# Fitting a minibinder to a Vibrio HTH domain-containing protein

How does a small protein cover a patch of oily and aromatic side chains while accommodating the positive charges beside it? That is the problem posed by this site on an HTH domain-containing protein from Vibrio, and our candidate is a helical minibinder of 63 residues.

Target sequence: MSNLFLSENRSQYLKSLFPELTDKQFNCLFYYSLGFPSEKIAKIVGCSNKTIRNQIQILKEKLSLHTSSDLRIIFLIRVITPREDHA

Starting binder: DFDKNALEFLSFMLEIFKKNGELDDEGRKEVVKALKIVLKILKKQGASDEVINALKEVIKVLQ

Predicted structure:
Amino acid sequence: MSNLFLSENRSQYLKSLFPELTDKQFNCLFYYSLGFPSEKIAKIVGCSNKTIRNQIQILKEKLSLHTSSDLRIIFLIRVITPREDHA
Amino acid sequence: DFDKNALEFLSFMLEIFKKNGELDDEGRKEVVKALKIVLKILKKQGASDEVINALKEVIKVLQ
Repeated sequence: MSNLFLSENRSQYLKSLFPELTDKQFNCLFYYSLGFPSEKIAKIVGCSNKTIRNQIQILKEKLSLHTSSDLRIIFLIRVITPREDHA
Repeated sequence: DFDKNALEFLSFMLEIFKKNGELDDEGRKEVVKALKIVLKILKKQGASDEVINALKEVIKVLQ
């Protein structure tokens, strides 16, 4: 299933906000933050459901977060915060 | 201006969330919870009325 929601230009910009993440980790964070279940994320990213669950745990560790809810909040804040240094 | 990226992303979220079948009930609830927390933070940070209203529209679509 192709990702019709994420253009290449938007993807590059969003990934630049998360330089600590690999492309796979960023894609996991992106769809997870938008509420996609791990099964759907797995199909989109092209890996197993177990791999996605492991990536979510790794993401919590990399971003120093305790809960999965914090992952969504951090992602949304970085993307939605009005910052001029990205123009 | 400096709200452009925020408004573009929020418009993108509206587009995604208006499509049926993308999220189950649990996913919607988790996103709504996160968005409400983000809304509080943005209000404290003094985000523009445009950004605040766009975020409220995303929450409304999910509820």

All structures and binding changes here are computed predictions, not measurements. Each trial edits the parent, meaning the best design so far.

## A6→L/E8→D/V51→K

Binder A6 rests on target I80, while E8 and V51 only graze target R10 and I80, respectively. In what direction, if any, would these edits move predicted binding?

Downward. L6 keeps the I80 contact, D8 forms a salt bridge with R10, and K51 has no steady partner. Binder L10 and M13 lose packing, so the larger residue at 6 may disturb its neighbours.

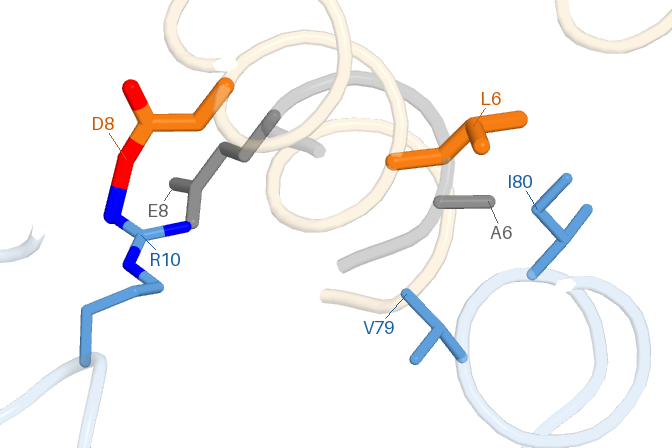
A6→L/E8→D near target R10, V79 and I80, with old side chains gray, new ones orange and target residues blue. These views use one predicted model apiece and draw its polar contacts as dashes; the description keeps to bonds found in a majority of the models.

## E30→F/L35→V/L42→F

In helix 2, binder E30 pairs with target R72, while L35 and L42 lie against target L76 and I80. Do these edits make a better or a worse binder?

A far worse one, by prediction. The binder cannot be placed with confidence, so contacts offer no explanation. Removing a charge pair while reshaping two hydrophobic contacts is a plausible cause.

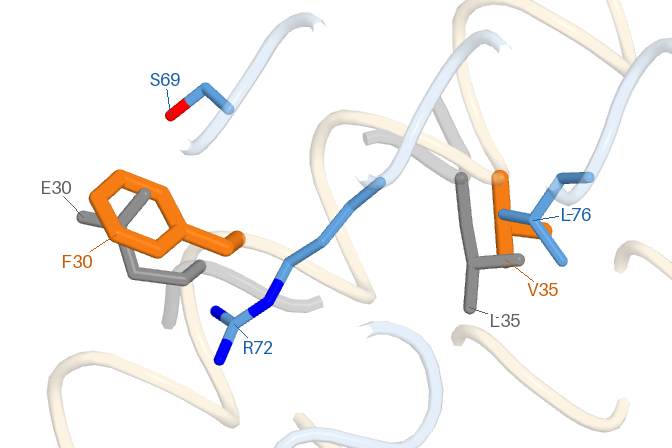
E30→F/L35→V near target S69, R72 and L76.

## D3→N/E22→K/A34→R

Binder D3 has no steady partner, E22 pairs with target K40, and A34 brushes target R72, I73 and L76. Does predicted binding rise after these edits?

No, it falls sharply, and no reliable placement emerges. The new positive charges may be repelled by target K40 and R72.

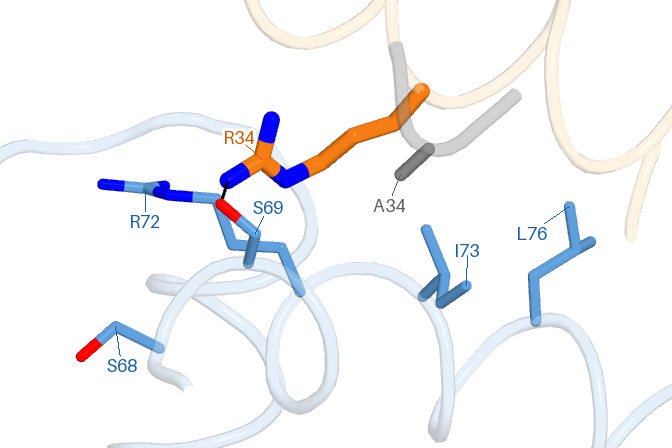
A34→R near target R72, I73 and L76.

## E30→R/V31→R/V38→Y

Binder E30 pairs with target R72, V31 touches target L34, and V38 nestles among target I73, L76 and I77. Would these edits mature affinity?

No, predicted affinity erodes severely, and the binder's position becomes uncertain. Charge repulsion, an arginine on an oily surface and a crowded tyrosine could each contribute.

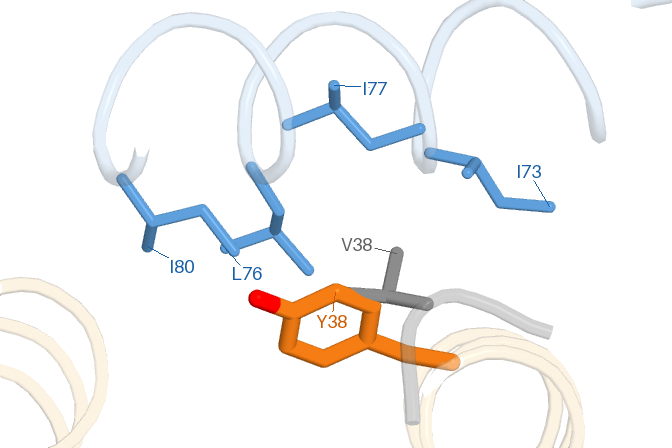
V38→Y among target I73, L76, I77 and I80.

## A6→P/I16→R

In helix 1, binder A6 meets target I80 and I16 meets target F36. Which way, if any, do these edits move modelled binding?

Steeply downward. The binder shifts, leaving P6 grazing target V79 and R16 grazing target L4. Proline probably strains the helix, and arginine seems ill suited to the hydrophobic patch.

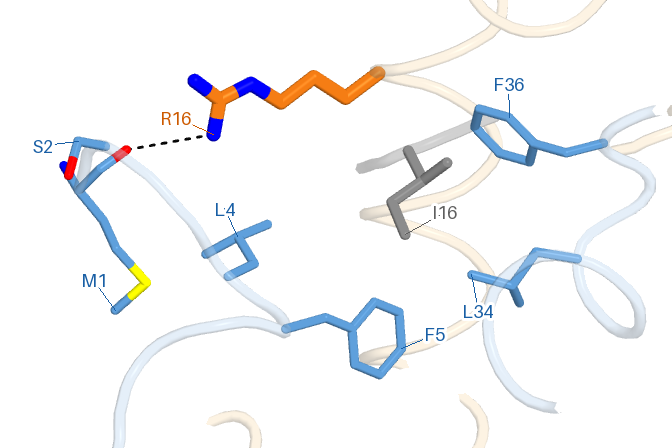
I16→R near target L4, L34 and F36.

## D3→N/I16→V

Binder D3 makes no lasting contact, and I16 leans on target F36. Is the edited binder better or worse?

Neither, as its predicted binding stays comparable, and the starting design remains the parent. Neither new residue holds a steady contact, which suggests that the isoleucine contributes only modestly.

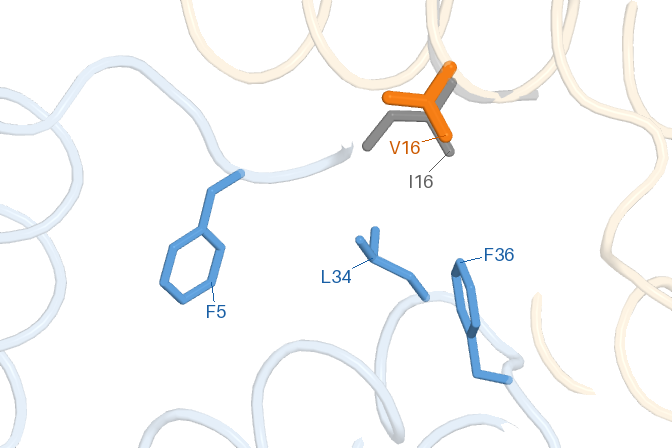
I16→V near target F5, L34 and F36.

## I16→L/F17→Y

Binder I16 touches target F36, and its neighbour F17 touches target L34. Does computed binding rise with these edits?

Yes, it rises, and both edits pass into the new parent. L16 spans target L34 and F36. Y17 keeps its packing and adds a hydrogen bond to the backbone of target L34, while binder F9 gains target L14. Tyrosine's hydroxyl probably satisfies a polar group beside the oily patch, though the two edits cannot be credited separately.

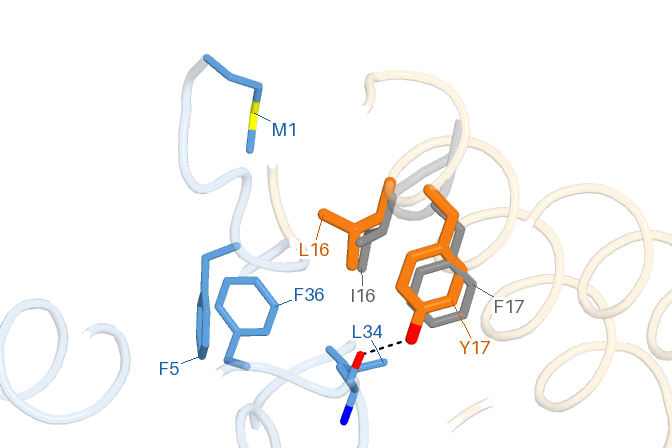
I16→L/F17→Y against target L34 and F36.

## F2→I/A6→M/E22→D

In this parent, F2 has no steady partner, A6 sits on target I80, and E22 makes a backbone hydrogen bond to target K40. Are these edits affinity-maturing?

No, they greatly erode predicted affinity. Yet I2 reaches target P82, M6 covers target I80 and P82, and D22 adds a salt bridge to K40. Binder V38 trades target I73 for I80, but the contacts do not explain so large a fall.

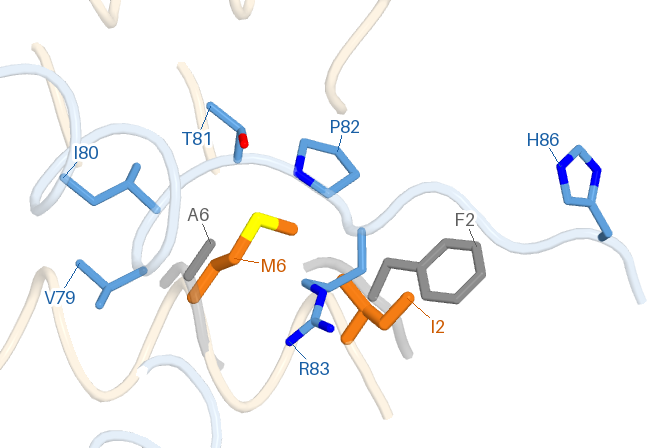
F2→I/A6→M near target I80 and P82.

## F9→L/F12→Y/I41→E

Binder F9 contacts target L14, F30, F75 and V79. Binder F12 covers target L4, L6 and F30, and I41 meets target I77. Where do these edits take predicted binding?

Downward. L9 touches only target V79 and I80, Y12 hydrogen-bonds to the backbone of target L4, and E41 stays on I77. Losing the ring at 9 and setting a charge against isoleucine probably outweigh the new bond.

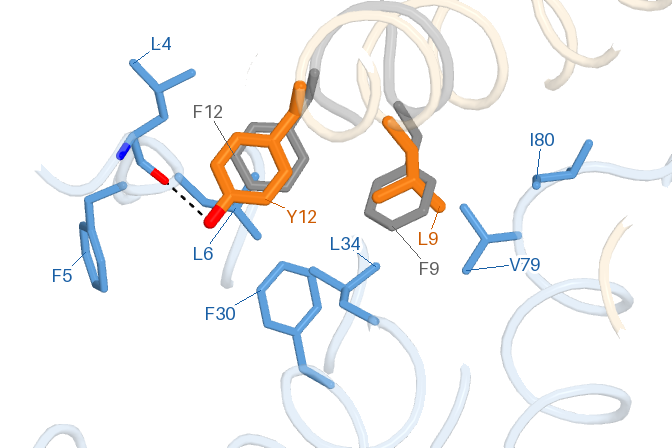
F9→L/F12→Y near target L4, F30, V79 and I80.

## Y17→W/D24→Q

Binder Y17 packs against target L34 and bonds to its backbone, while D24 skims target P37. Would you expect a better or a worse binder from these edits?

The prediction is a worse one. W17 preserves both interactions, and Q24 has no steady partner. Binder F9 loses target F30 and E22 loses its backbone bond to target K40, perhaps because the larger ring nudges the interface.

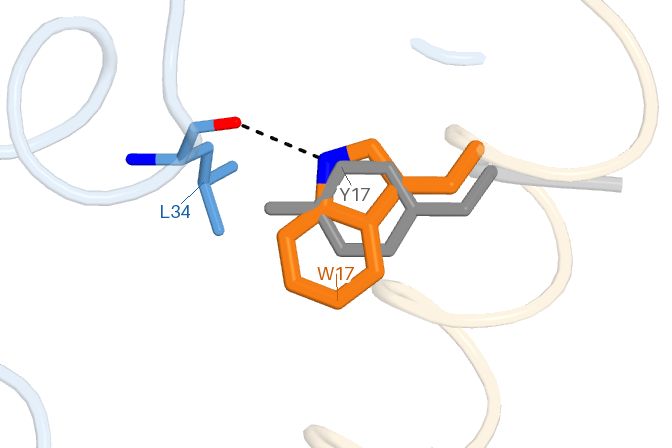
Y17→W beside target L34.

## F9→Y/F12→M/V38→A

Binder F9 sits among target L14, F30, F75 and V79, F12 on target L4, L6 and F30, and V38 on target I73, L76 and I77. Does modelled binding rise after these edits?

No, it falls. Y9 keeps the same partners, but M12 retains only F30 and A38 only L76. Thinner hydrophobic coverage is the likely cost, and burying a hydroxyl at 9 may add to it.

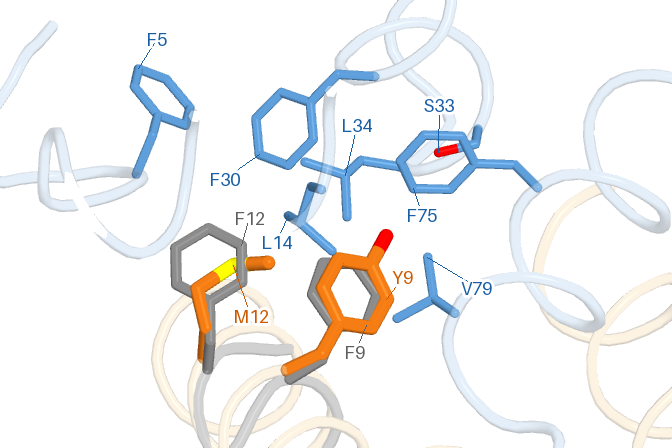
F9→Y/F12→M near target L14, F30, F75 and V79.

## D1→S/F2→H/L23→I

Binder D1 and F2 lack steady contacts, while loop residue L23 lies on target G35 and F36. Would these edits count as affinity maturation?

Yes, predicted affinity improves, and this design becomes the parent. S1 stays free, H2 settles on target P82, and I23 keeps both loop contacts. The gain may come from the histidine's contact or a subtler fit of the isoleucine.

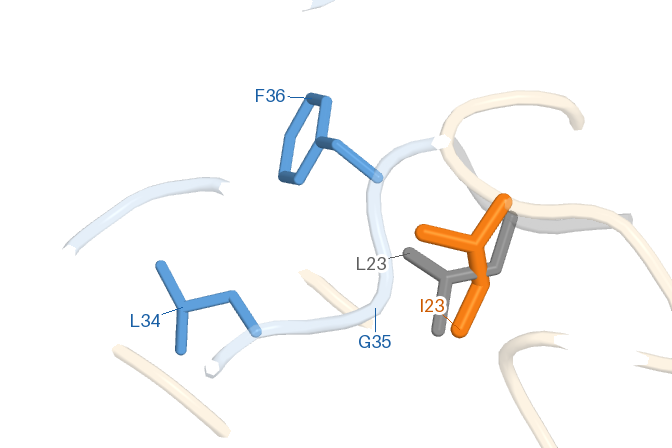
L23→I beside target L34, G35 and F36.

## K4→R/E8→Q

Binder K4 has no regular partner, while E8 now packs against target R10 and forms a salt bridge with it. In what direction, if any, do these edits move predicted binding?

It stays put, and the parent is kept. Neither R4 nor Q8 engages the target steadily. This salt bridge appears dispensable, as exposed ones often are because water competes for both charges.

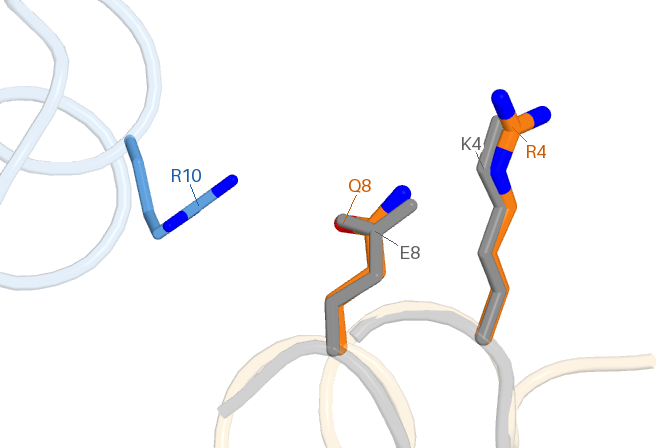
K4→R/E8→Q near target R10.

## H2→N/L16→M

Binder H2 rests on target P82, and L16 on target L34 and F36. Do these edits give a better or a worse binder?

Neither, by prediction, so the parent stands. N2 touches target P82 and R83 and bonds to the latter's backbone, while binder E22 loses a salt bridge to target K40. M16 keeps leucine's partners, suggesting that another flexible hydrophobic residue can serve here.

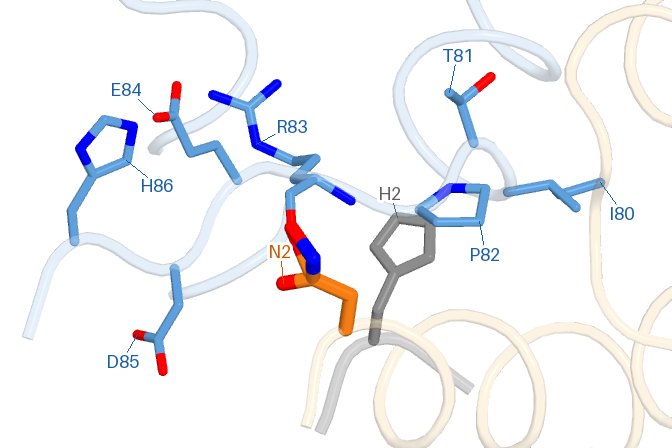
H2→N near target P82 and R83.

## E8→L/L16→R/Q45→P

Binder E8 pairs with target R10, L16 covers target L34 and F36, and Q45 grazes target T81. Does computed binding rise with these edits?

No, it drops steeply and the binder shifts. L8 and P45 have no steady contacts, and R16 only brushes target L4. Arginine at 16 has now twice accompanied a shift and a large fall, making it the leading suspect, although both trials also put proline into a helix.

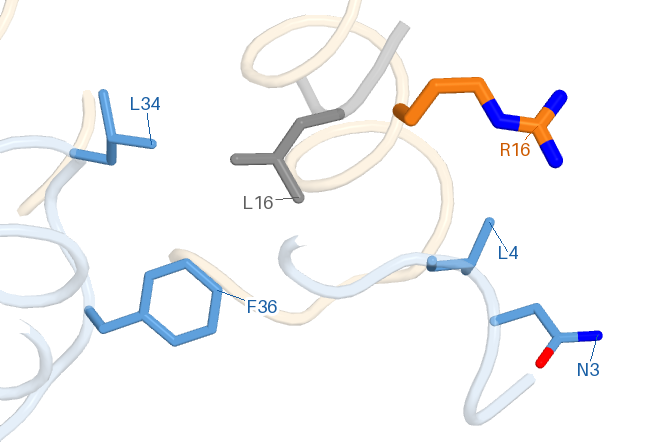
L16→R near target L4, L34 and F36.

## D3→E/N5→E/K33→Y

Binder N5 packs against target Y13 and hydrogen-bonds to it, while D3 and K33 lack steady partners. Do these edits mature affinity?

Yes, in the prediction, and all three are carried forward. E5 stays against Y13 and forms a salt bridge with target R10. E3 remains free, and Y33 skims target I73. Binder H2 gains hydrogen bonds to target Y13 and the backbone of target V79, so the start of helix 1 may be better anchored.

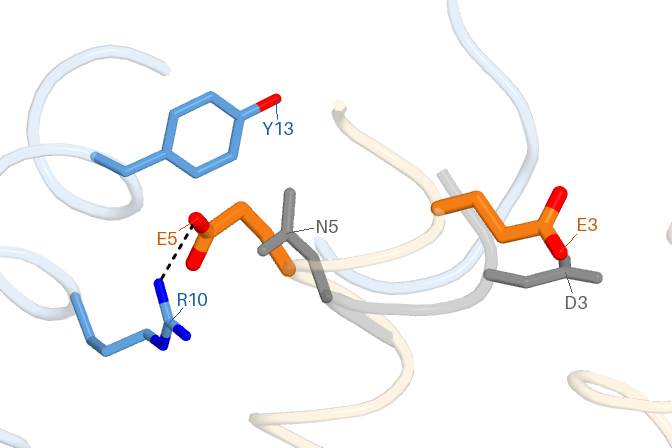
D3→E/N5→E near target R10 and Y13.

## E5→W/F9→K/L35→Y

Binder E5 engages target R10 and Y13, F9 fills a pocket that includes target L14, F30 and F75, and L35 touches target L76. Which way do these edits send predicted binding?

Downward. The binder shifts, with W5 spreading over target Y13 and I80 to P82, and Y35 staying on L76. K9 retains only target V79 and I80, and binder H2 loses its new hydrogen bonds. Lysine probably cannot replace a ring in this nonpolar pocket.

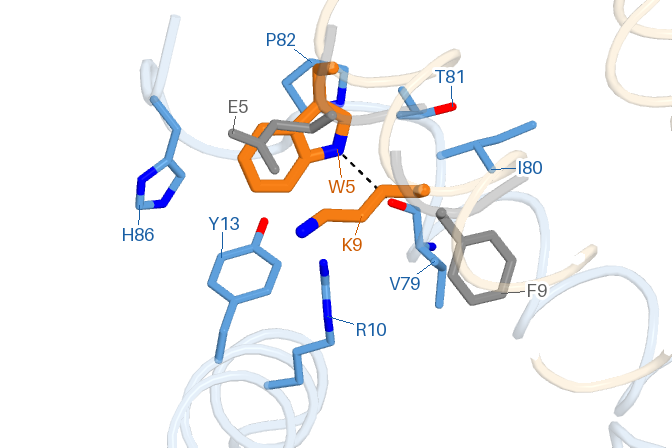
E5→W/F9→K near target R10, Y13, V79 and I80, with the old binder laid onto the new pose.

## L10→A/I23→F/V31→S

Binder L10 contacts target I80, I23 lies on target G35 and F36, and V31 meets target L34. Is the binder better or worse after these edits?

It is predicted to be worse. A10 lets go of I80, F23 keeps the loop contacts, and S31 swaps packing for a hydrogen bond to the L34 backbone. Binder H2 also loses bonds to the target backbone. Packing gained elsewhere apparently fails to repay these losses.

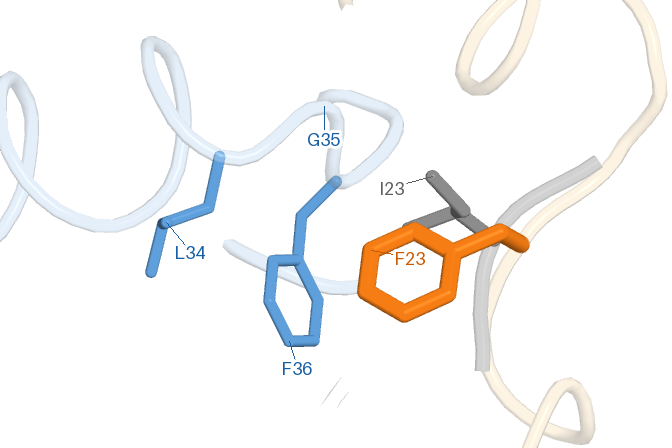
I23→F beside target L34, G35 and F36.

## What this target wants from a binder

The best design carries D1→S/F2→H/D3→E/N5→E/I16→L/F17→Y/L23→I/K33→Y. It is predicted to bind far better than the start, with a confidently modelled interface.

Final binder: SHEKEALEFLSFMLELYKKNGEIDDEGRKEVVYALKIVLKILKKQGASDEVINALKEVIKVLQ

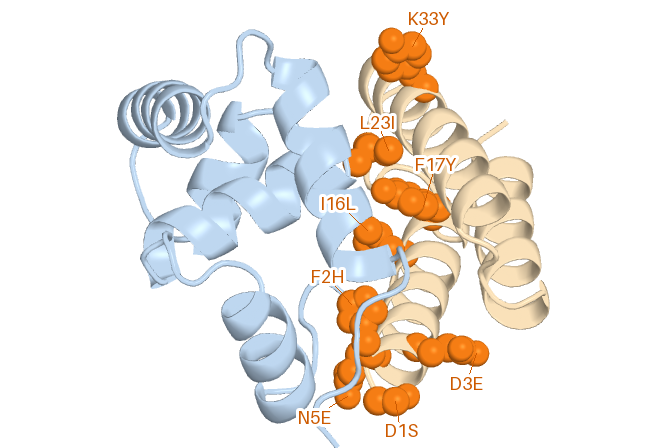
The final complex, with the target pale blue, the binder pale orange and side chains that differ from the start as orange spheres.

The predictions favor a broad hydrophobic core, although edits always come in groups and each positional preference is an inference. Binder positions 9 and 12 suit phenylalanine, around target F30. Near target L34 and F36, position 16 suits leucine or methionine, 17 a tyrosine that also bonds to the backbone, and 23 an aliphatic residue such as isoleucine. Small alanines at 6 and 34 and aliphatic side chains at 10, 31, 35, 38, 41 and 42 extend the core.

At the rim, the predictions favor histidine or asparagine at binder position 2 and glutamates at 5, 22 and 30, near target R10, K40 and R72. They disfavor positive charges at 22, 30 and 34, charges within the core, prolines in helices, and shrinking or crowding well-packed side chains, even when a new hydrogen bond comes in exchange.